The target was the Mu-like prophage FluMu N-terminal domain-containing protein from Azospirillum.

Target sequence: MAKLRLLATVKVAKETTLRPGAVIEVKDPEDEQAASLVARGFARWVKPGDEAEGEALPLDRIIAAIGKLDPANAKHFKGGKPELKALGDVLGADITADQRDQAWAALQG

Starting nanobody (VHH) binder, numbered sequentially along the chain: QLQLVESGGGLVQAGGSMRLSCAASRNIRNYFVGWHRQAPGKQRELVAKILGYVPDYADSVKGRFTISRDNTKNTVYLQMNSLKVEDTAVYYCAAYRVMEPQWYWGQGTQVTVSS

Folding the sequences together gives this model.
Amino acid sequence: MAKLRLLATVKVAKETTLRPGAVIEVKDPEDEQAASLVARGFARWVKPGDEAEGEALPLDRIIAAIGKLDPANAKHFKGGKPELKALGDVLGADITADQRDQAWAALQG
Amino acid sequence: QLQLVESGGGLVQAGGSMRLSCAASRNIRNYFVGWHRQAPGKQRELVAKILGYVPDYADSVKGRFTISRDNTKNTVYLQMNSLKVEDTAVYYCAAYRVMEPQWYWGQGTQVTVSS
């Protein structure tokens, strides 16, 4: 089973649109739709173990997104950390826990 | 306990400027620190907040107000320029740390903008 990371917003079903940074599983690595997305620059193949490397977003953008969150909103912060979904909504892209943790650490003393 | 003390409020003519200060009793680096205001008959609203060096503003004050901090003094400032009568309110400093979810509030300082 191969994995594809999106580099653009892609409608994958009638009511399903995925954003940059989303990872989807592809049963057949020769799938023509997956190959087309890669060829058009809308996705890239992700090797096993490389899922922790998120989309290449500047850390400063992620830091700025944390600053836009509401600290008292439980959908924005859980367990003392910014929620990935809330950051994704601000950024318009999915990010990884490693990216969130790096940005969060940069804001803490 | 974290204590917050506001200063700098008062009376100012429309179009004028004023700087508010919020002095904290201890280090507030890991806190969201913000200014909220409440005009008579209205709900308290967030005006500006800062986490570390990253500010965020309400649309109604963007471009006119600037929030900043002095890490060596545990103090957060709100520079208010191009003041309007609509900015008249009691301004409160507030701090919130997500690791220990609790609000800390100052007593408030009155800002009155006359036409």

All structures and binding effects described here were computed rather than measured, and would need to be confirmed by experiment.

## Variant 1: F32V

F32V shortened the binder's CDR1 residue Phe32, which lay against target Pro71 and Phe77. The substitution was predicted to be strongly destabilizing for binding. No reliable complex emerged, suggesting that valine, although hydrophobic, could not fill the space beside the two target rings.

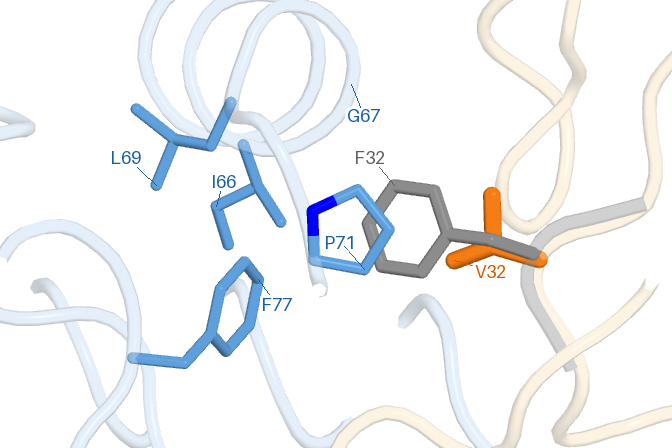
F32V laid onto the earlier design's pose near target Pro71 and Phe77, with the old side chain gray, the new one orange and target residues blue. Dashes in these pictures mark polar contacts in a single prediction; only those that persist from model to model count as bonds in the text.

## Variant 2: V54N

V54N put a polar amide in place of the binder's Val54, a CDR2 residue touching Ala64 on a target helix. This binder was a much weaker predicted hit than the current lead, still the starting design. Its placement was uncertain, possibly because asparagine is costly to bury against a nonpolar surface.

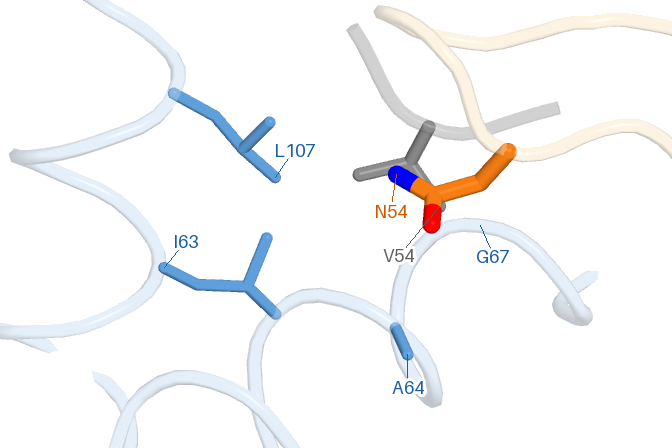
V54N beside target Ile63, Ala64, Gly67 and Leu107.

## Variant 3: Y96H

In the binder's CDR3, Tyr96 rested on the target loop residues Pro71 and Ala72. Introducing Y96H decreased predicted affinity. The model gave no dependable binding geometry, and the smaller, more polar imidazole may have covered this loop less well.

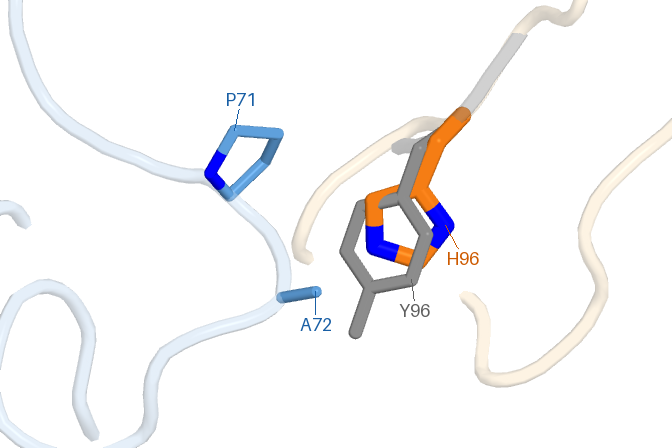
Y96H beside target Pro71 and Ala72.

## Variant 4: Y96R

Y96R exchanged the same tyrosine, with its contacts to target Pro71 and Ala72, for arginine. Binding was expected to fall far below that of the current lead. No clear docking arrangement was found. A flexible, charged chain was probably an even poorer partner for the proline than histidine's ring had been.

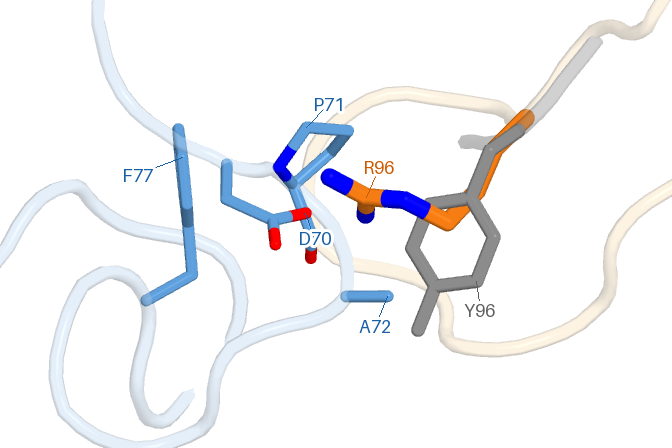
Y96R laid onto the earlier design's pose, with target Asp70, Pro71, Ala72 and Phe77.

## Variant 5: F32R/Y53R

F32R/Y53R replaced two binder aromatics: Phe32, which contacted target Pro71 and Phe77, and CDR2 Tyr53, which grazed target Ile63 and Leu107. Against the current lead, modelled binding was judged far worse. The binder could not be placed with confidence. Positive charges likely suited these nonpolar surfaces poorly, although the substitutions were not tested separately.

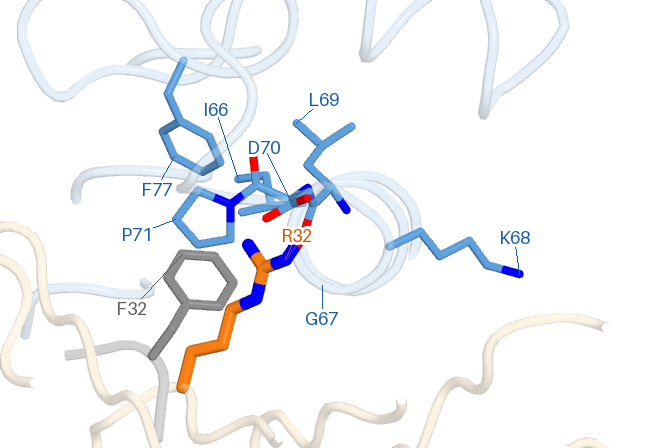
F32R among target residues including Gly67, Pro71 and Phe77.

## Variant 6: I28T/G52S

I28T/G52S added two hydroxyl groups to the binder. Its CDR1 Ile28 had no persistent target contact, and its CDR2 Gly52 only brushed target Leu107. The pair was predicted to stabilize binding, and this variant became the current lead.

Binder Thr28 still lacked a steady partner, and Ser52 remained marginal. Elsewhere, binder Phe32 gained contact with target Gly67, while binder Leu51 lost contact with target Leu107. The loops may have settled differently, but the contacts did not clearly explain the gain, and neither substitution could be credited alone.

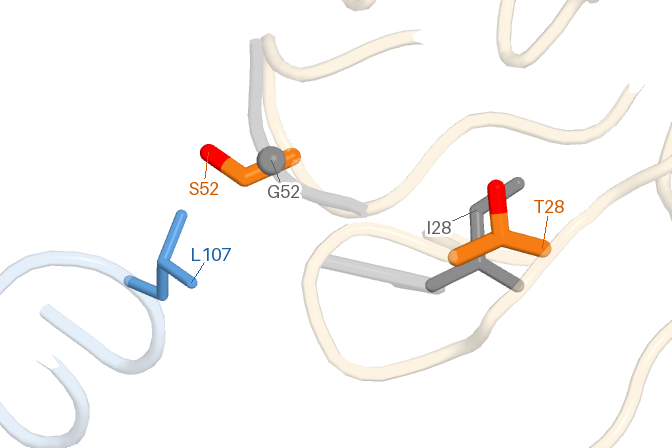
I28T/G52S, shown with target Leu107.

## Variant 7: K49F/V54Y

K49F/V54Y placed two aromatics in the binder's CDR2. Lys49 had hydrogen-bonded to the backbone of target Gly67 and Leu69, and Val54 sat against target Leu107 in the current lead. The resulting binder was a far weaker predicted hit. No convincing complex formed in the model. Phenylalanine's inability to donate hydrogen bonds, tyrosine's bulk, or both could have been responsible.

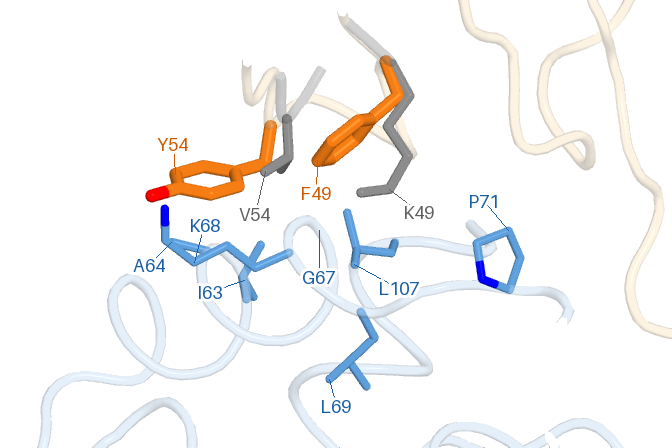
K49F/V54Y laid onto the earlier design's pose near target Ala64, Gly67, Leu69 and Leu107.

## Variant 8: K49T

K49T altered only binder Lys49, the partner of the target backbone at Gly67 and Leu69. Introducing it sharply decreased computed affinity. The binding mode was unresolved. Threonine can donate a hydrogen bond, but was probably too short to reach the carbonyls served by lysine's amine.

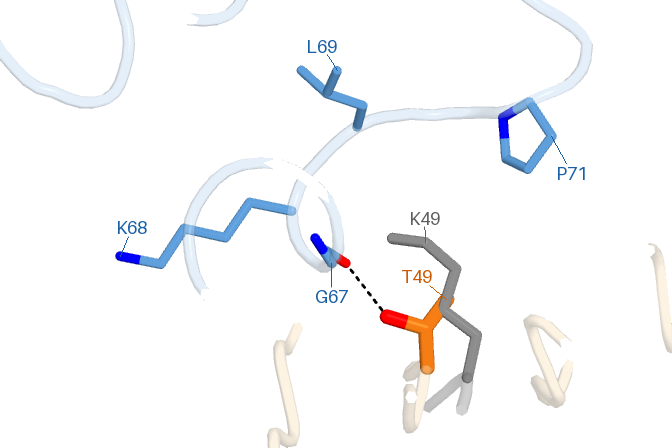
K49T beside target Gly67, Lys68, Leu69 and Pro71.

## Variant 9: D56F

D56F removed the carboxylate of binder Asp56, a CDR2 residue lying against target Lys68. With this substitution, binding was expected to drop steeply relative to the current lead. No trustworthy pose was obtained. A small acidic residue plausibly complemented the lysine better than a large uncharged ring did.

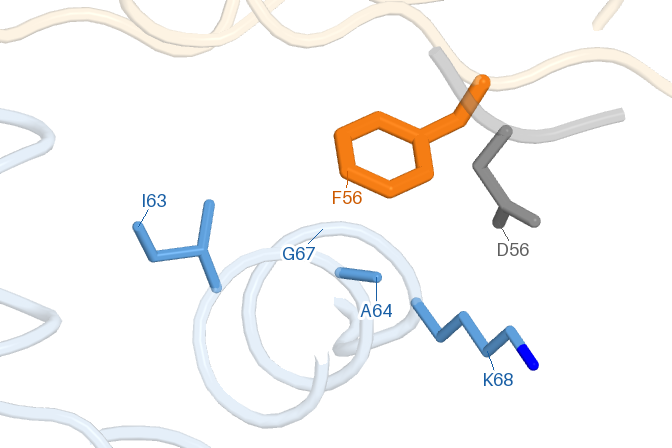
D56F beside target Ile63, Ala64, Gly67 and Lys68.

## Variant 10: V98D

V98D introduced a charge at the binder's CDR3 Val98, which nestled among target Pro71, Phe77, Gly80 and Trp104. Predicted binding was judged much worse than that of the current lead. The model settled on no firm orientation, probably because this hydrophobic pocket could not compensate for stripping water from a carboxylate.

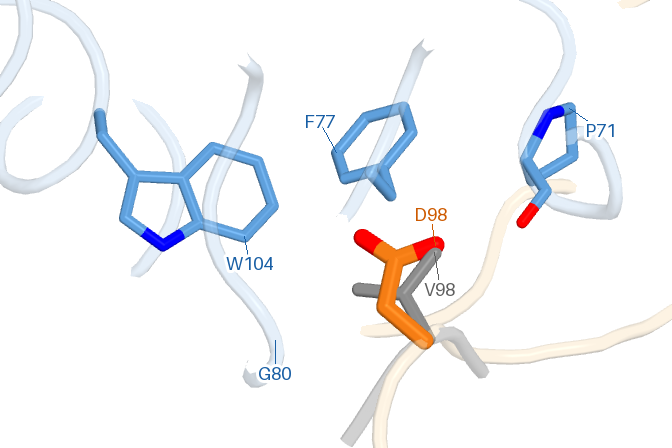
V98D laid onto the earlier design's pose among target Pro71, Phe77, Gly80 and Trp104.

## Variant 11: S52F/Y53L

S52F/Y53L changed adjacent binder residues in CDR2. Ser52 lightly touched target Leu107, while Tyr53 by now packed against target Ile63 and Leu107. The combination was predicted to be strongly destabilizing for binding.

The new Phe52 reached target Leu107 and Gln108, but Leu53 held no steady contact. Binder Leu51 and Val54 both picked up target Gly67, and Val54 also met target Ala64. Losing the tyrosine's packing may have outweighed these additions, although the bulk at position 52 could also have shifted the loop unfavorably.

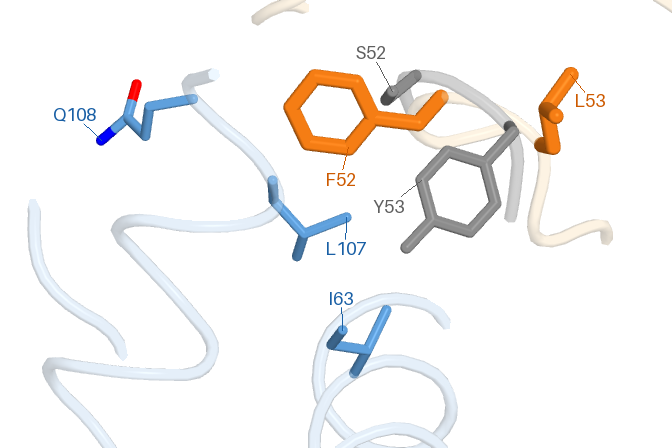
S52F/Y53L beside target Ile63, Leu107 and Gln108.

## Variant 12: Y96R

Y96R was tried again, now on the I28T/G52S background, where binder Tyr96 still covered target Pro71 and Ala72. This binder was a much weaker predicted hit than the current lead. It again lacked a well-defined pose, supporting the inference that this loop preferred an aromatic face.

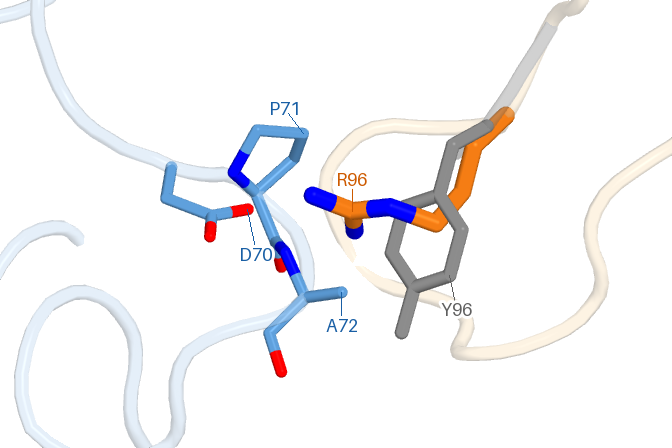
Y96R laid onto the earlier design's pose near target Asp70, Pro71 and Ala72.

## Variant 13: R29Y

The binder's CDR1 Arg29 had no consistent partner on the target. Introducing R29Y increased predicted affinity, and it joined I28T/G52S in the current lead. The new tyrosine lay against Gly109, the last residue of the target sequence. Its ring probably extended the interface over backbone that glycine leaves accessible.

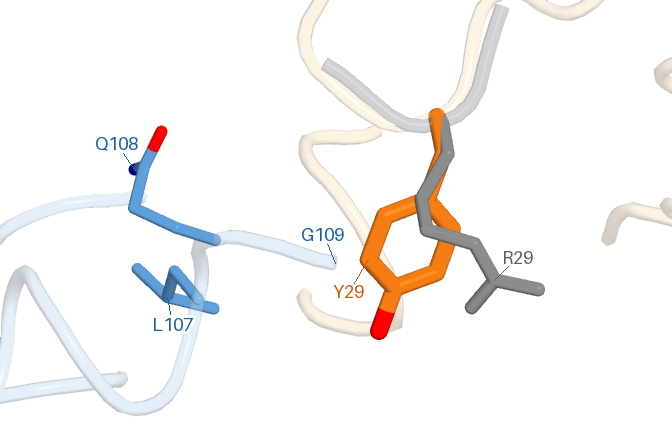
R29Y beside target Leu107, Gln108 and Gly109.

## Variant 14: R97S

R97S shortened the binder's CDR3 Arg97, which made no lasting target contact. Binding was expected to increase relative to the current lead, and the substitution was carried forward. Ser97 did not engage the target steadily either, but binder Tyr29 gained contact with target Gln108. The benefit was presumably indirect, with reduced bulk or charge letting neighboring loops settle.

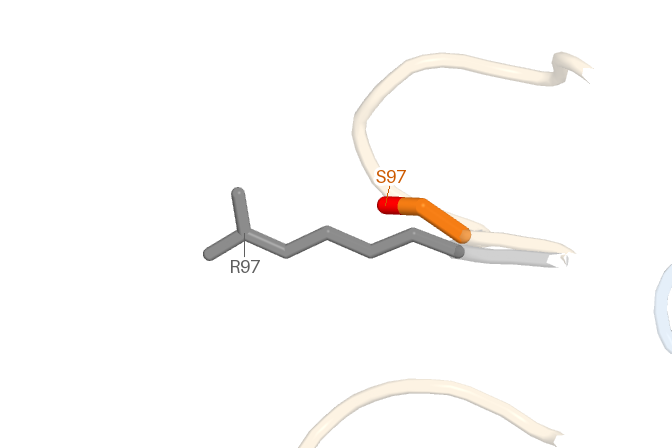
R97S, with no target residue close enough to be drawn.

## Variant 15: Y29R

Y29R restored arginine in place of binder Tyr29, which now rested on target Gln108 and Gly109. Compared with the current lead, computed binding was judged worse. Arginine maintained neither contact, and binder Asp56 lost its packing against target Gly67. The reversal suggested that the tyrosine still contributed in the presence of R97S.

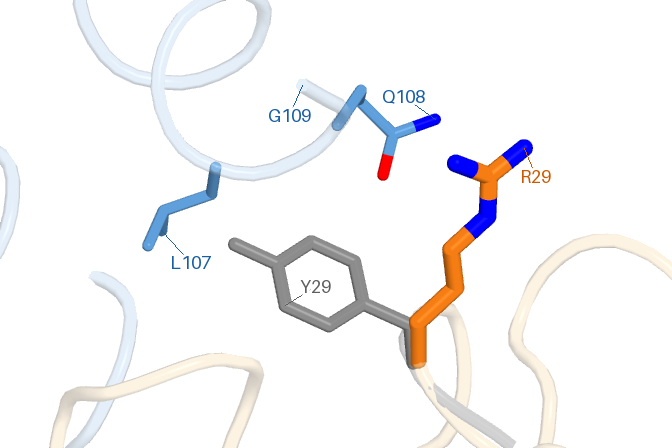
Y29R beside target Leu107, Gln108 and Gly109.

## Variant 16: Y29R/Y96F

Y29R/Y96F replaced two binder tyrosines, Tyr29 on target Gln108 and Gly109, and Tyr96 on target Pro71 and Ala72. The pair was predicted to destabilize binding and was not retained.

Binder Arg29 only skimmed the tyrosine's former partners, whereas Phe96 kept both loop contacts. Binder Asn30 lost a hydrogen bond to the backbone of target Gly109, and binder Asp56 lost contact with target Gly67. Because Y29R alone was also unfavorable, it could account for the decline, leaving the effect of Y96F uncertain.

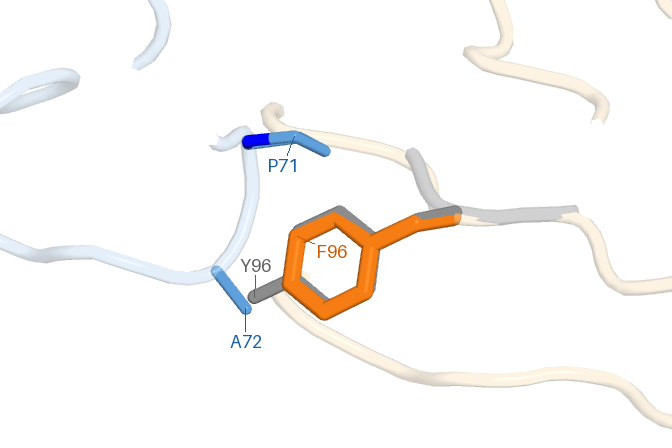
Y96F beside target Pro71 and Ala72.

## Variant 17: L51K

L51K put lysine in place of the binder's CDR2 Leu51, which leaned on target Trp104. This binder was a far weaker predicted hit than the current lead. Its position on the target was poorly determined, likely reflecting the cost of burying a charged amine at a nonpolar contact.

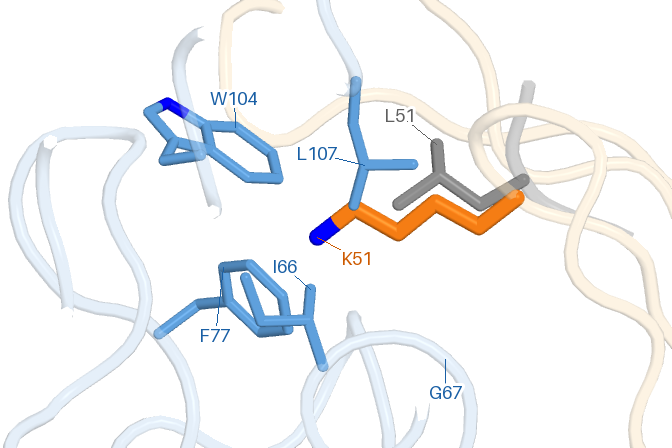
L51K laid onto the earlier design's pose near target Ile66, Phe77, Trp104 and Leu107.

## Variant 18: F32D

Binder Phe32 contacted target Gly67, Pro71 and Phe77 in the current lead. Introducing F32D greatly decreased predicted affinity. No credible complex was modelled. Together with the valine result, this suggested that the site needed a side chain that was both large and nonpolar.

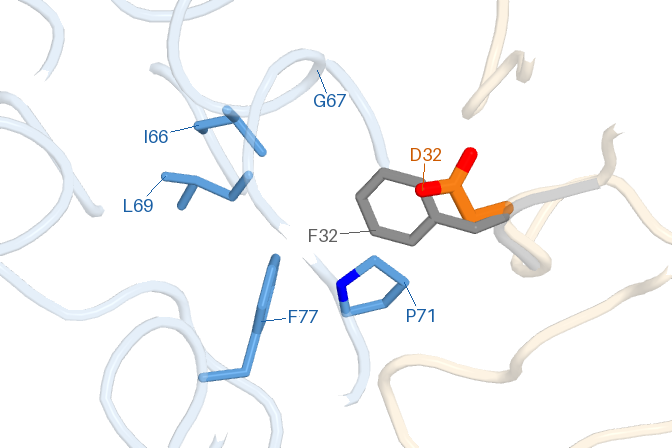
F32D laid onto the earlier design's pose near target Gly67, Pro71 and Phe77.

## Final design and target preferences

The best design was variant 14, which carried I28T/R29Y/G52S/R97S. It had a confidently modelled interface and was predicted to bind far better than the starting design.

Final sequence: QLQLVESGGGLVQAGGSMRLSCAASRNTYNYFVGWHRQAPGKQRELVAKILSYVPDYADSVKGRFTISRDNTKNTVYLQMNSLKVEDTAVYYCAAYSVMEPQWYWGQGTQVTVSS

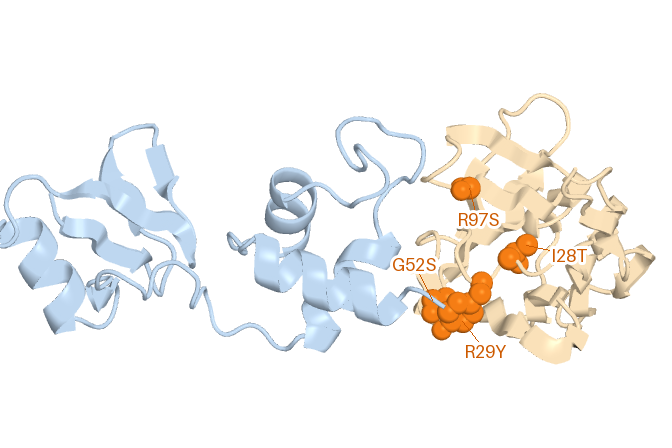
The whole final complex, with the target pale blue, the binder pale orange and the side chains that differ from the start as orange spheres.

The predictions favored nonpolar coverage of target Pro71, Ala72, Phe77 and Trp104, supplied by aromatic rings at binder positions 32 and 96 and aliphatic side chains at 51 and 98. They also favored a long hydrogen-bond donor, binder Lys49, for the backbone of target Gly67 and Leu69, and the small, acidic Asp56 beside target Lys68. Binder Tyr53 and Val54 provided packing on the helical surface around target Ile63 and Leu107.

Predicted gains came from around this core: a tyrosine at binder position 29 against target Gln108 and Gly109, serine in place of arginine at 97, and I28T/G52S as a pair. The predictions argued against placing charged or more polar groups on the nonpolar patches, shrinking the core aromatic rings, shortening binder Lys49, or trading established CDR2 contacts for added bulk.